The target is the archaeal ubiquinone-menaquinone biosynthesis methyltransferase UbiE.

Target sequence: MNYNEEFWKKYADENESRYNEEFAKFTKDLAISLRCTSVLEIGCGTGIDLRLFPETFQIHGVDRNEYALNVAKEKFPAASFKKGSIIDLPFEDSSIDFVFTHGLLNYLDEETLEKGISEMYRVSRKYIMNCETFNNIEEKIDDNQTSRNMVKRWMDYKVRIVSDVDMHEDIEPEKKRFVLLRKI

Starting minibinder: MSREDAARRMLFIVVLQAHGIRYNPDGNDDELVRAMREFAKSMGLDADVSPQKLYEILERYFGIR

Predicted structure:
């Protein structure tokens, strides 16, 4: 039973196959339009969402899967990829202009999510973006996923809700809610 | 509307919201163009142009062409 090696390798290969150019373009264009110069994706996998960011950005990815990160480093040597967890991000307070998640928060349990929100807030300087499967009342989607209401989750934080809309199906075929926050 | 047009439209809706320009996210294309003109005017850009040209001007302003 080689769950650690074979499982993580398979997961990284599946992540690579999920490259979505439209989402990557949208996210890159948004960060540029918001005058950001640094970006962090939490749960970055093989870096598929970060591929289109220009090298003038400080580009960061964090994931627990070292195999995926090794693939990401080979493909994007100009970017910084670190092993880490959302509950203890290896960044200084207010150090990253644009912090985002994409289909990560649906997989977290309650305790991990609460700590992760605190860490996203801590490391963010300007913007936080969450693109996650939504329901107004959070409920189990399947054995591994829970729908998220991120606007409600951010209510106790000093943020302005910039945007809270459904992702357009041409950008994200799986229905997800786009939530963008400005740290006050 | 093409996929590229839908992505450009959503981008500008969000950017306008980030800059405090009032726009109903369920609004039609005419409302979006109006909001884009308002933003362009506030930034000292040429806003009295066709909608197509307005997209180009703002994309260049943001550096995302």
């Amino acid at each position: 039973m080689n769950y650690n090696e074979e499982f993580w390798k398979k997961y990284a290969d599946e992540n690579e196959s999920r490259y979505n150019e439209e989402f990557a373009k949208f996210t890159k264009d948004l960060a540029i339009s918001l005058r950001c110069t640094s970006v962090l994706e939490i749960g970055c996998g093989t870096g598929i969402d970060l591929r289109l960011f220009p090298e003038t950005f400080q580009i960061h990815g964090v994931d627990r899967n070292e195999y995926a990160l090794n693939v990401a480093k080979e493909k994007f040597p100009a970017a910084s990829f670190k092993k880490g967890s959302i509950i203890d991000l290896p960044f200084e307070d207010s150090s990253i202009d644009f912090v985002f998640t994409h289909g990560l928060l649906n997989y977290l349990d309650e305790e991990t999510l609460e700590k992760g929100i605190s860490e996203m807030y801590r490391v963010s300087r300007k913007y936080i973006m969450n693109c996650e499967t939504f329901n107004n009342i959070e409920e189990k989607i399947d054995d591994n996923q829970t729908s998220r209401n991120m606007v409600k989750r951010w209510m106790d934080y000093k943020v302005r809700i910039v945007s809270d809309v459904d992702m357009h199906e041409d950008i994200e075929p799986e229905k997800k809610r786009f939530v963008l926050l400005r740290k006050i | 509307m093409s996929r590229e047009d839908a992505a450009r439209r959503m981008l500008f809706i969000v950017v306008l919201q980030a800059h405090g320009i009032r726009y109903n996210p369920d609004g039609n294309d005419d409302e979006l163009v109006r909001a884009m003109r308002e933003f362009a005017k506030s930034m000292g850009l040429d806003a009295d142009v066709s909608p197509q040209k307005l997209y180009e001007i703002l994309e260049r302003y943001f550096g995302i062409r």

Every structure and binding outcome here is predicted by computation, not measured.

## Variant 1

What happens with A to R at position 7, V to H at 14 and Q to R at 17? Predicted affinity increases, making this the current lead. A7 touched only target I171, whereas R7 also reaches F26 and forms salt bridges with E22 and D29, despite the nearby positive K25. H14 trades target L30 for V165 and hydrogen-bonds to S163, while R17 shifts its hydrogen bond from S163 to the V162 backbone. The new polar pairings may share the credit.

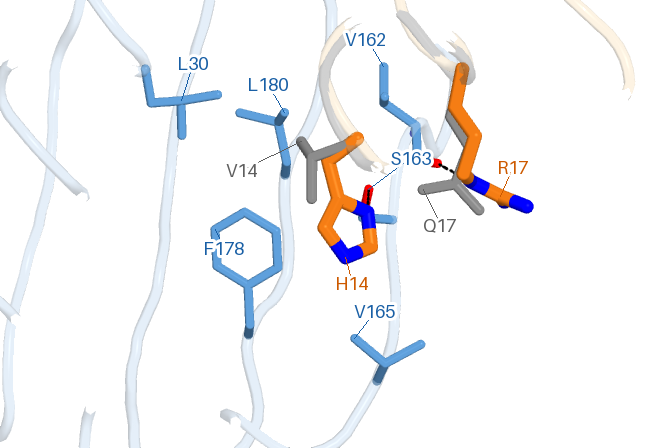
V to H at 14 and Q to R at 17 near target V162, S163 and V165, with old side chains gray, new ones orange and target residues blue. The close-ups each come from a single predicted structure, whose polar contacts are dashed; the discussion ignores those that don't recur across predictions.

## Variant 2

How about M to F at position 1, R to K at 7, H to Y at 14 and F to I at 62? The variant underperforms badly in silico, with no reliable placement on the target. Perhaps the larger tyrosine fits poorly beside target S163, but any of the substitutions could be responsible.

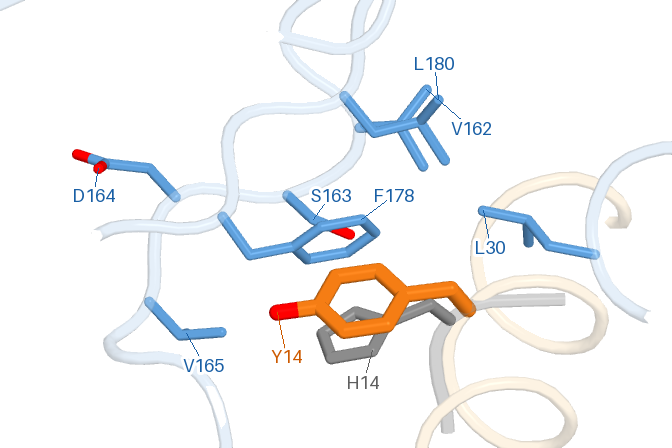
H to Y at 14, overlaid on the earlier pose, near target S163, V165 and F178.

## Variant 3

Suppose we change M to G at position 1, M to D at 10, H to M at 19 and I to R at 64? Predicted affinity falls sharply, and the model cannot settle on a complex. M10 lay against target F26, M167, I171 and F178, so the cost of burying a charge there makes aspartate a plausible culprit.

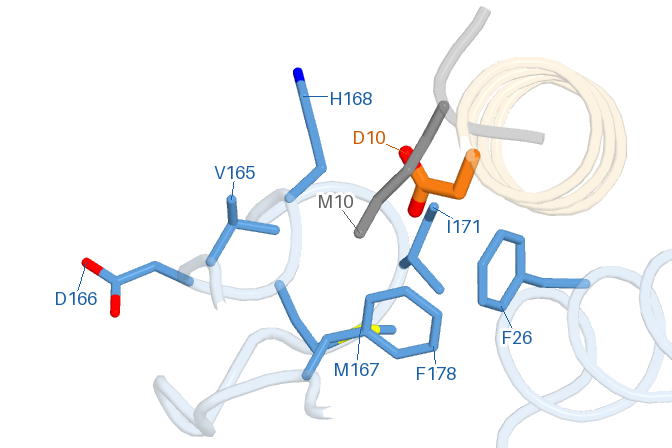
M to D at 10, overlaid on the earlier pose, near target F26, M167 and I171.

## Variant 4

What follows from R to P at position 3, H to Q at 14, V to I at 15 and I to T at 64? By the model, binding is far less likely. Q14 keeps the hydrogen bond to target S163 but swaps V165 for L30, and the other positions keep their partners. Such modest shifts hardly explain the drop.

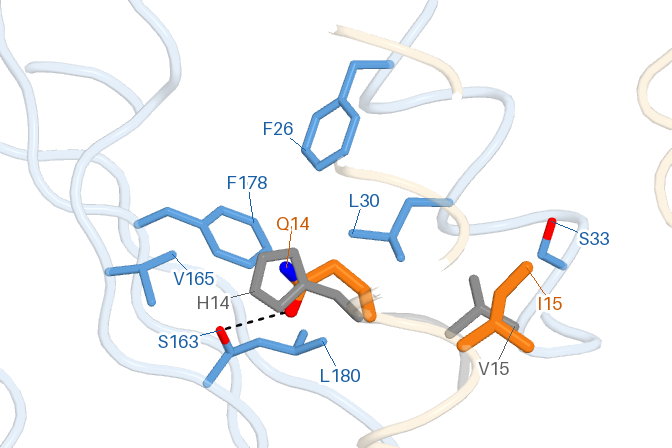
H to Q at 14 and V to I at 15 near target L30, S33 and S163.

## Variant 5

And R to K at position 3 with M to F at 10? This pair outperforms the current lead in silico and replaces it. K3 meets target E22 and D170, as arginine did. F10 keeps methionine's neighbors and adds target V165 and H168, suggesting that a broad aromatic ring fills this largely hydrophobic patch better, though it is not tested alone.

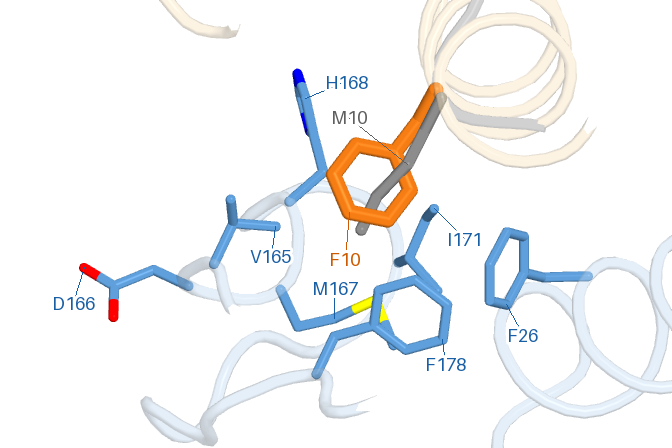
M to F at 10 among target F26, V165, M167, H168, I171 and F178.

## Variant 6

Where do H to Q at position 14, V to I at 15, G to P at 27 and I to T at 64 take us? Predicted affinity decreases. Q14 still hydrogen-bonds to target S163 but exchanges V165 for F26, and the smaller T64 loses target I32. Position 27 stays off the interface, so poorer packing at 14 or 64 may be to blame.

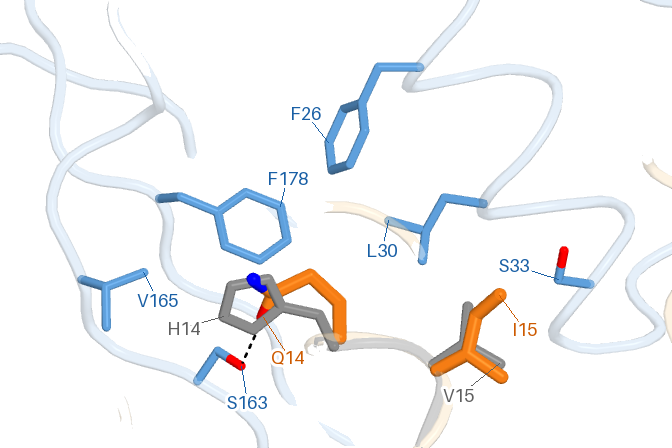
H to Q at 14 and V to I at 15 near target F26, S33 and S163.

## Variant 7

What of R to I at position 7, L to Q at 11, Y to L at 61 and F to W at 62? The model finds this variant much less likely to bind. I7 cannot form the salt bridge to target E22. Q11 gains a hydrogen bond to the target's D29 backbone but leaves L30, and L61 loses the backbone hydrogen bond to target R35. The new bond apparently cannot offset these losses.

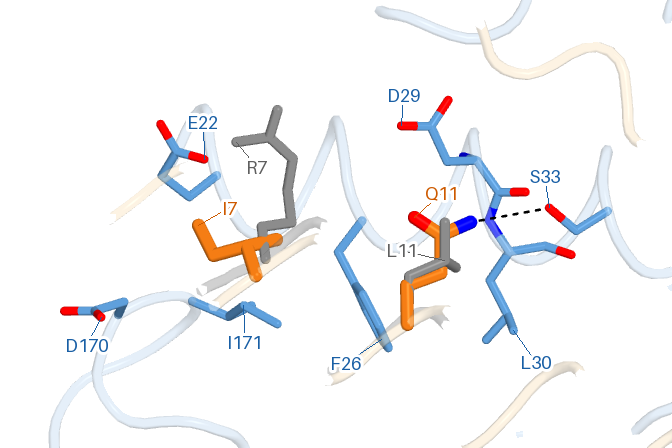
R to I at 7 and L to Q at 11 near target E22, F26, D29 and L30.

## Variant 8

How does the binder respond to R to E at position 7, L to R at 11 and R to K at 17? Predicted affinity drops steeply, and no dependable pose emerges. Glutamate would probably repel target E22, while arginine at 11 would bring charge to target F26 and L30, where leucine packed.

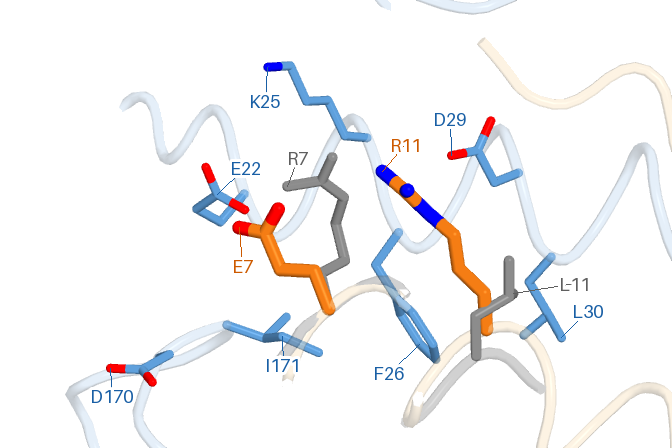
R to E at 7 and L to R at 11, overlaid on the earlier pose, near target E22, F26 and L30.

## Variant 9

What if we make F to L at position 10, L to F at 11 and A to R at 18? In silico, the variant falls far behind, and its position on the target is uncertain. Swapping leucine and phenylalanine preserves hydrophobicity, so shape may matter around target F26. Alternatively, arginine at 18 may be unwelcome beside target R160.

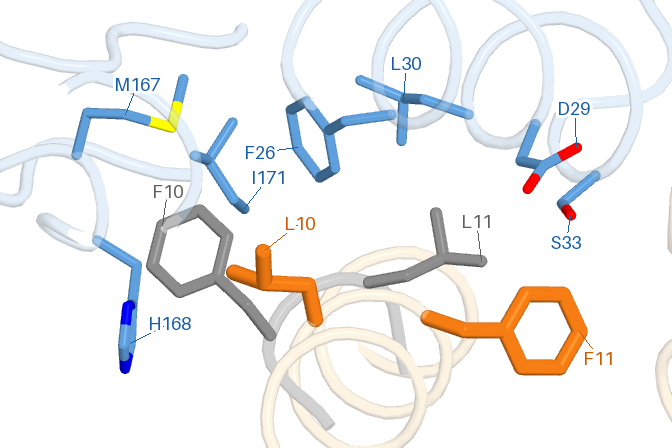
F to L at 10 and L to F at 11, overlaid on the earlier pose, near target F26, L30 and M167.

## Variant 10

What comes of R to Q at position 7, F to I at 10, L to I at 11 and Y to W at 61? Modelled binding becomes far less likely, without a credible complex to inspect. Glutamine removes the charge that paired with target E22, and isoleucines, branched near the backbone, may fit poorly against target F26.

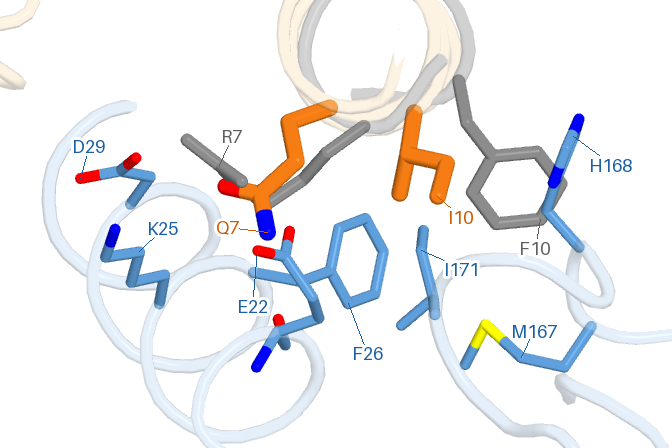
F to I at 10 and R to Q at 7, overlaid on the earlier pose, near target E22, F26 and I171.

## Variant 11

What about V to I at position 15, R to K at 22, Y to I at 23 and M to L at 36? Predicted affinity increases, and this becomes the current lead. I15 touches target S33 as valine did, and the others make no lasting target contact. Binder P25 now meets target V165, and F62 regains a backbone hydrogen bond to target R35, while H14 loses V165 and R17 stops packing against V162. The contacts leave the gain unexplained, though I15 is evidently tolerated despite appearing in variants 4 and 6.

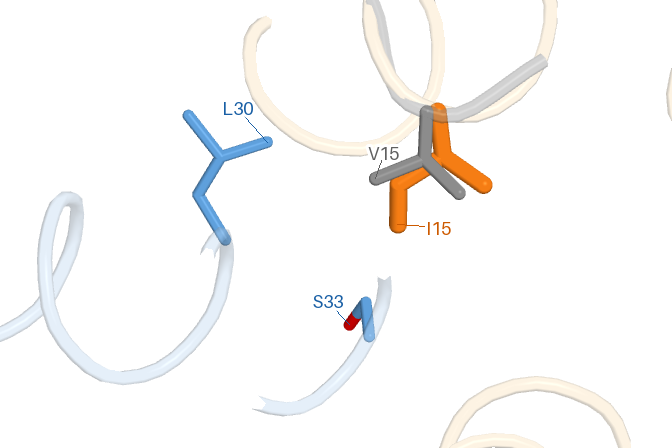
V to I at 15 beside target L30 and S33.

## Variant 12

How do L to P at position 11, I to M at 15, R to V at 17 and P to V at 25 fare? They underperform heavily in silico, yielding no trustworthy pose. Proline lacks the backbone NH that a helix needs, so at 11 it may distort the main binding helix where it meets target F26 and L30.

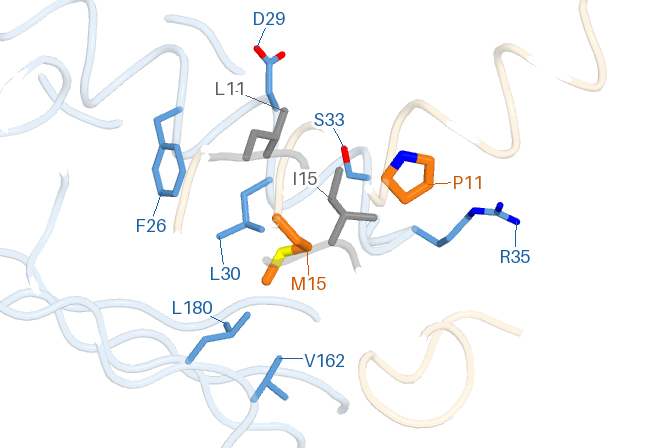
I to M at 15 and L to P at 11 near target F26, L30 and S33.

## Variant 13

What do K to Q at position 3, L to M at 11 and A to V at 18 do? Predicted affinity decreases greatly. Q3 and M11 keep their partners, and V18 even adds target L34, Y127 and V162. Binder R7 recovers a salt bridge to target D29, while F62 loses its bond to R35. Lost charge at 3 or crowding at 18 might matter, but the contacts give no clear answer.

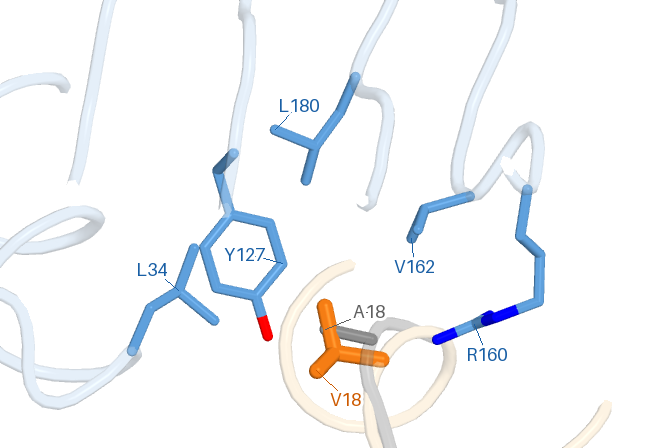
A to V at 18 near target L34, Y127, R160 and V162.

## Variant 14

And with K to G at position 3, F to H at 10 and Y to M at 61? Binding is much less likely by the model, which offers no firm placement. Glycine removes the side chain facing target E22 and D170, and histidine may be too polar for the patch around target F26 and F178.

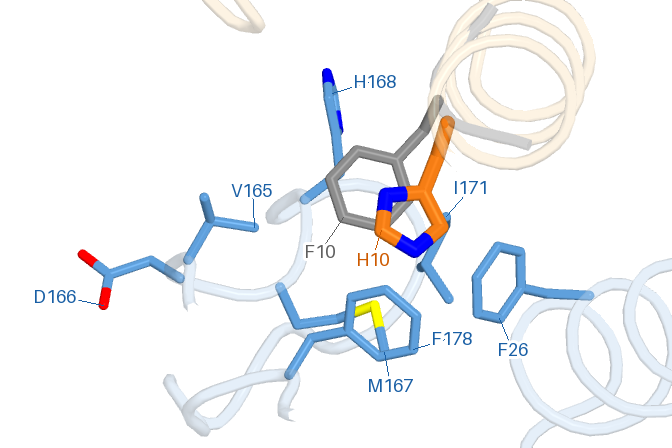
F to H at 10, overlaid on the earlier pose, near target F26, M167 and F178.

## Variant 15

What results from R to Q at position 7, L to F at 11 and R to V at 17? The variant trails the current lead by a wide margin in silico. Q7 hydrogen-bonds to target E22 and the D170 backbone but gives up the salt bridge and F26. F11 keeps leucine's partners, while V17 touches target V162 without arginine's hydrogen bond. Those lost arginine interactions are a reasonable explanation.

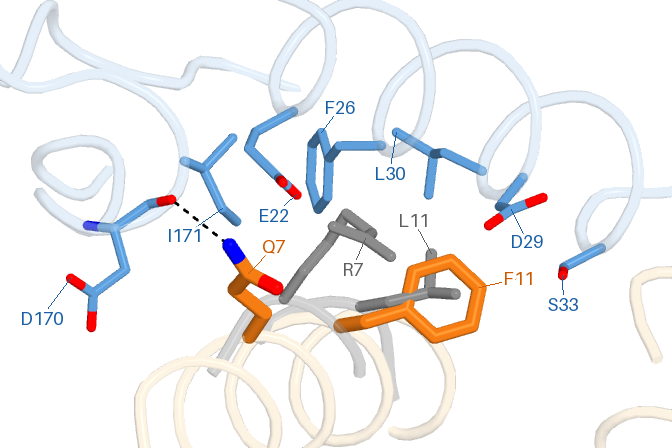
R to Q at 7 and L to F at 11 near target E22, F26, L30 and D170.

## Variant 16

What happens with F to H at position 10 and F to Q at 62? Predicted affinity is much lower. H10 loses target V165 and F178, suggesting that a smaller, polar ring cannot replace phenylalanine. Q62 still touches target S33 but loses the backbone hydrogen bond to R35, so either substitution may contribute.

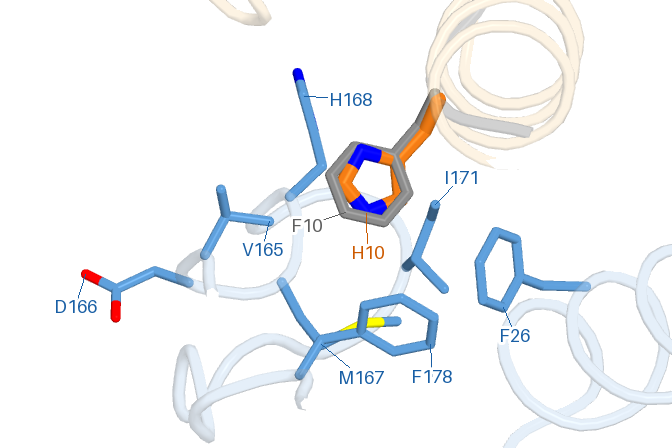
F to H at 10 near target F26, V165, M167 and F178.

## What the target wants

The best design is variant 11, which also carries the substitutions of variants 1 and 5 and far outperforms the start in silico.

Final sequence: MSKEDARRRFLFIHILRAHGIKINPDGNDDELVRALREFAKSMGLDADVSPQKLYEILERYFGIR

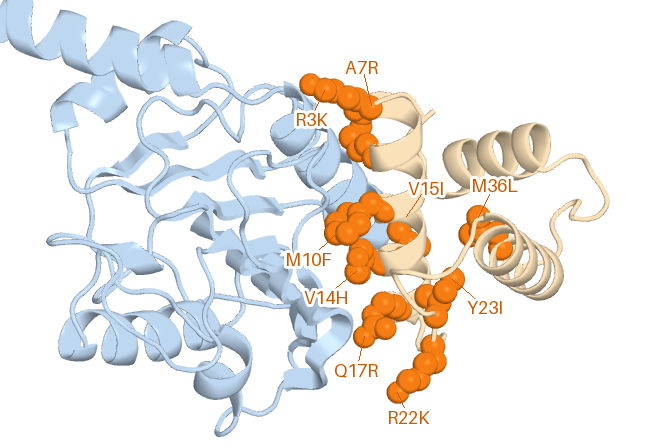
The final complex, with the target pale blue, the binder pale orange and side chains that differ from the start as orange spheres.

Since substitutions always came in groups, each preference is an inference. The predictions favor an intact first helix carrying most of the interface, with F10 in the hydrophobic patch around target F26, M167, I171 and F178, and L11 against target F26 and L30. They favor positive side chains at 3 and 7 near target E22, H14 hydrogen-bonding to target S163, R17 bonding to the target's V162 backbone, and a small residue at 18. Near the binder's C-terminus, they favor keeping Y61, F62 and I64 along target D29, I32, S33 and R35.

The predictions disfavor variants with polar or branched residues at 10, any tested replacement for L11, loss of R7, or proline in the binding helix. Extra contacts alone do not ensure higher predicted affinity.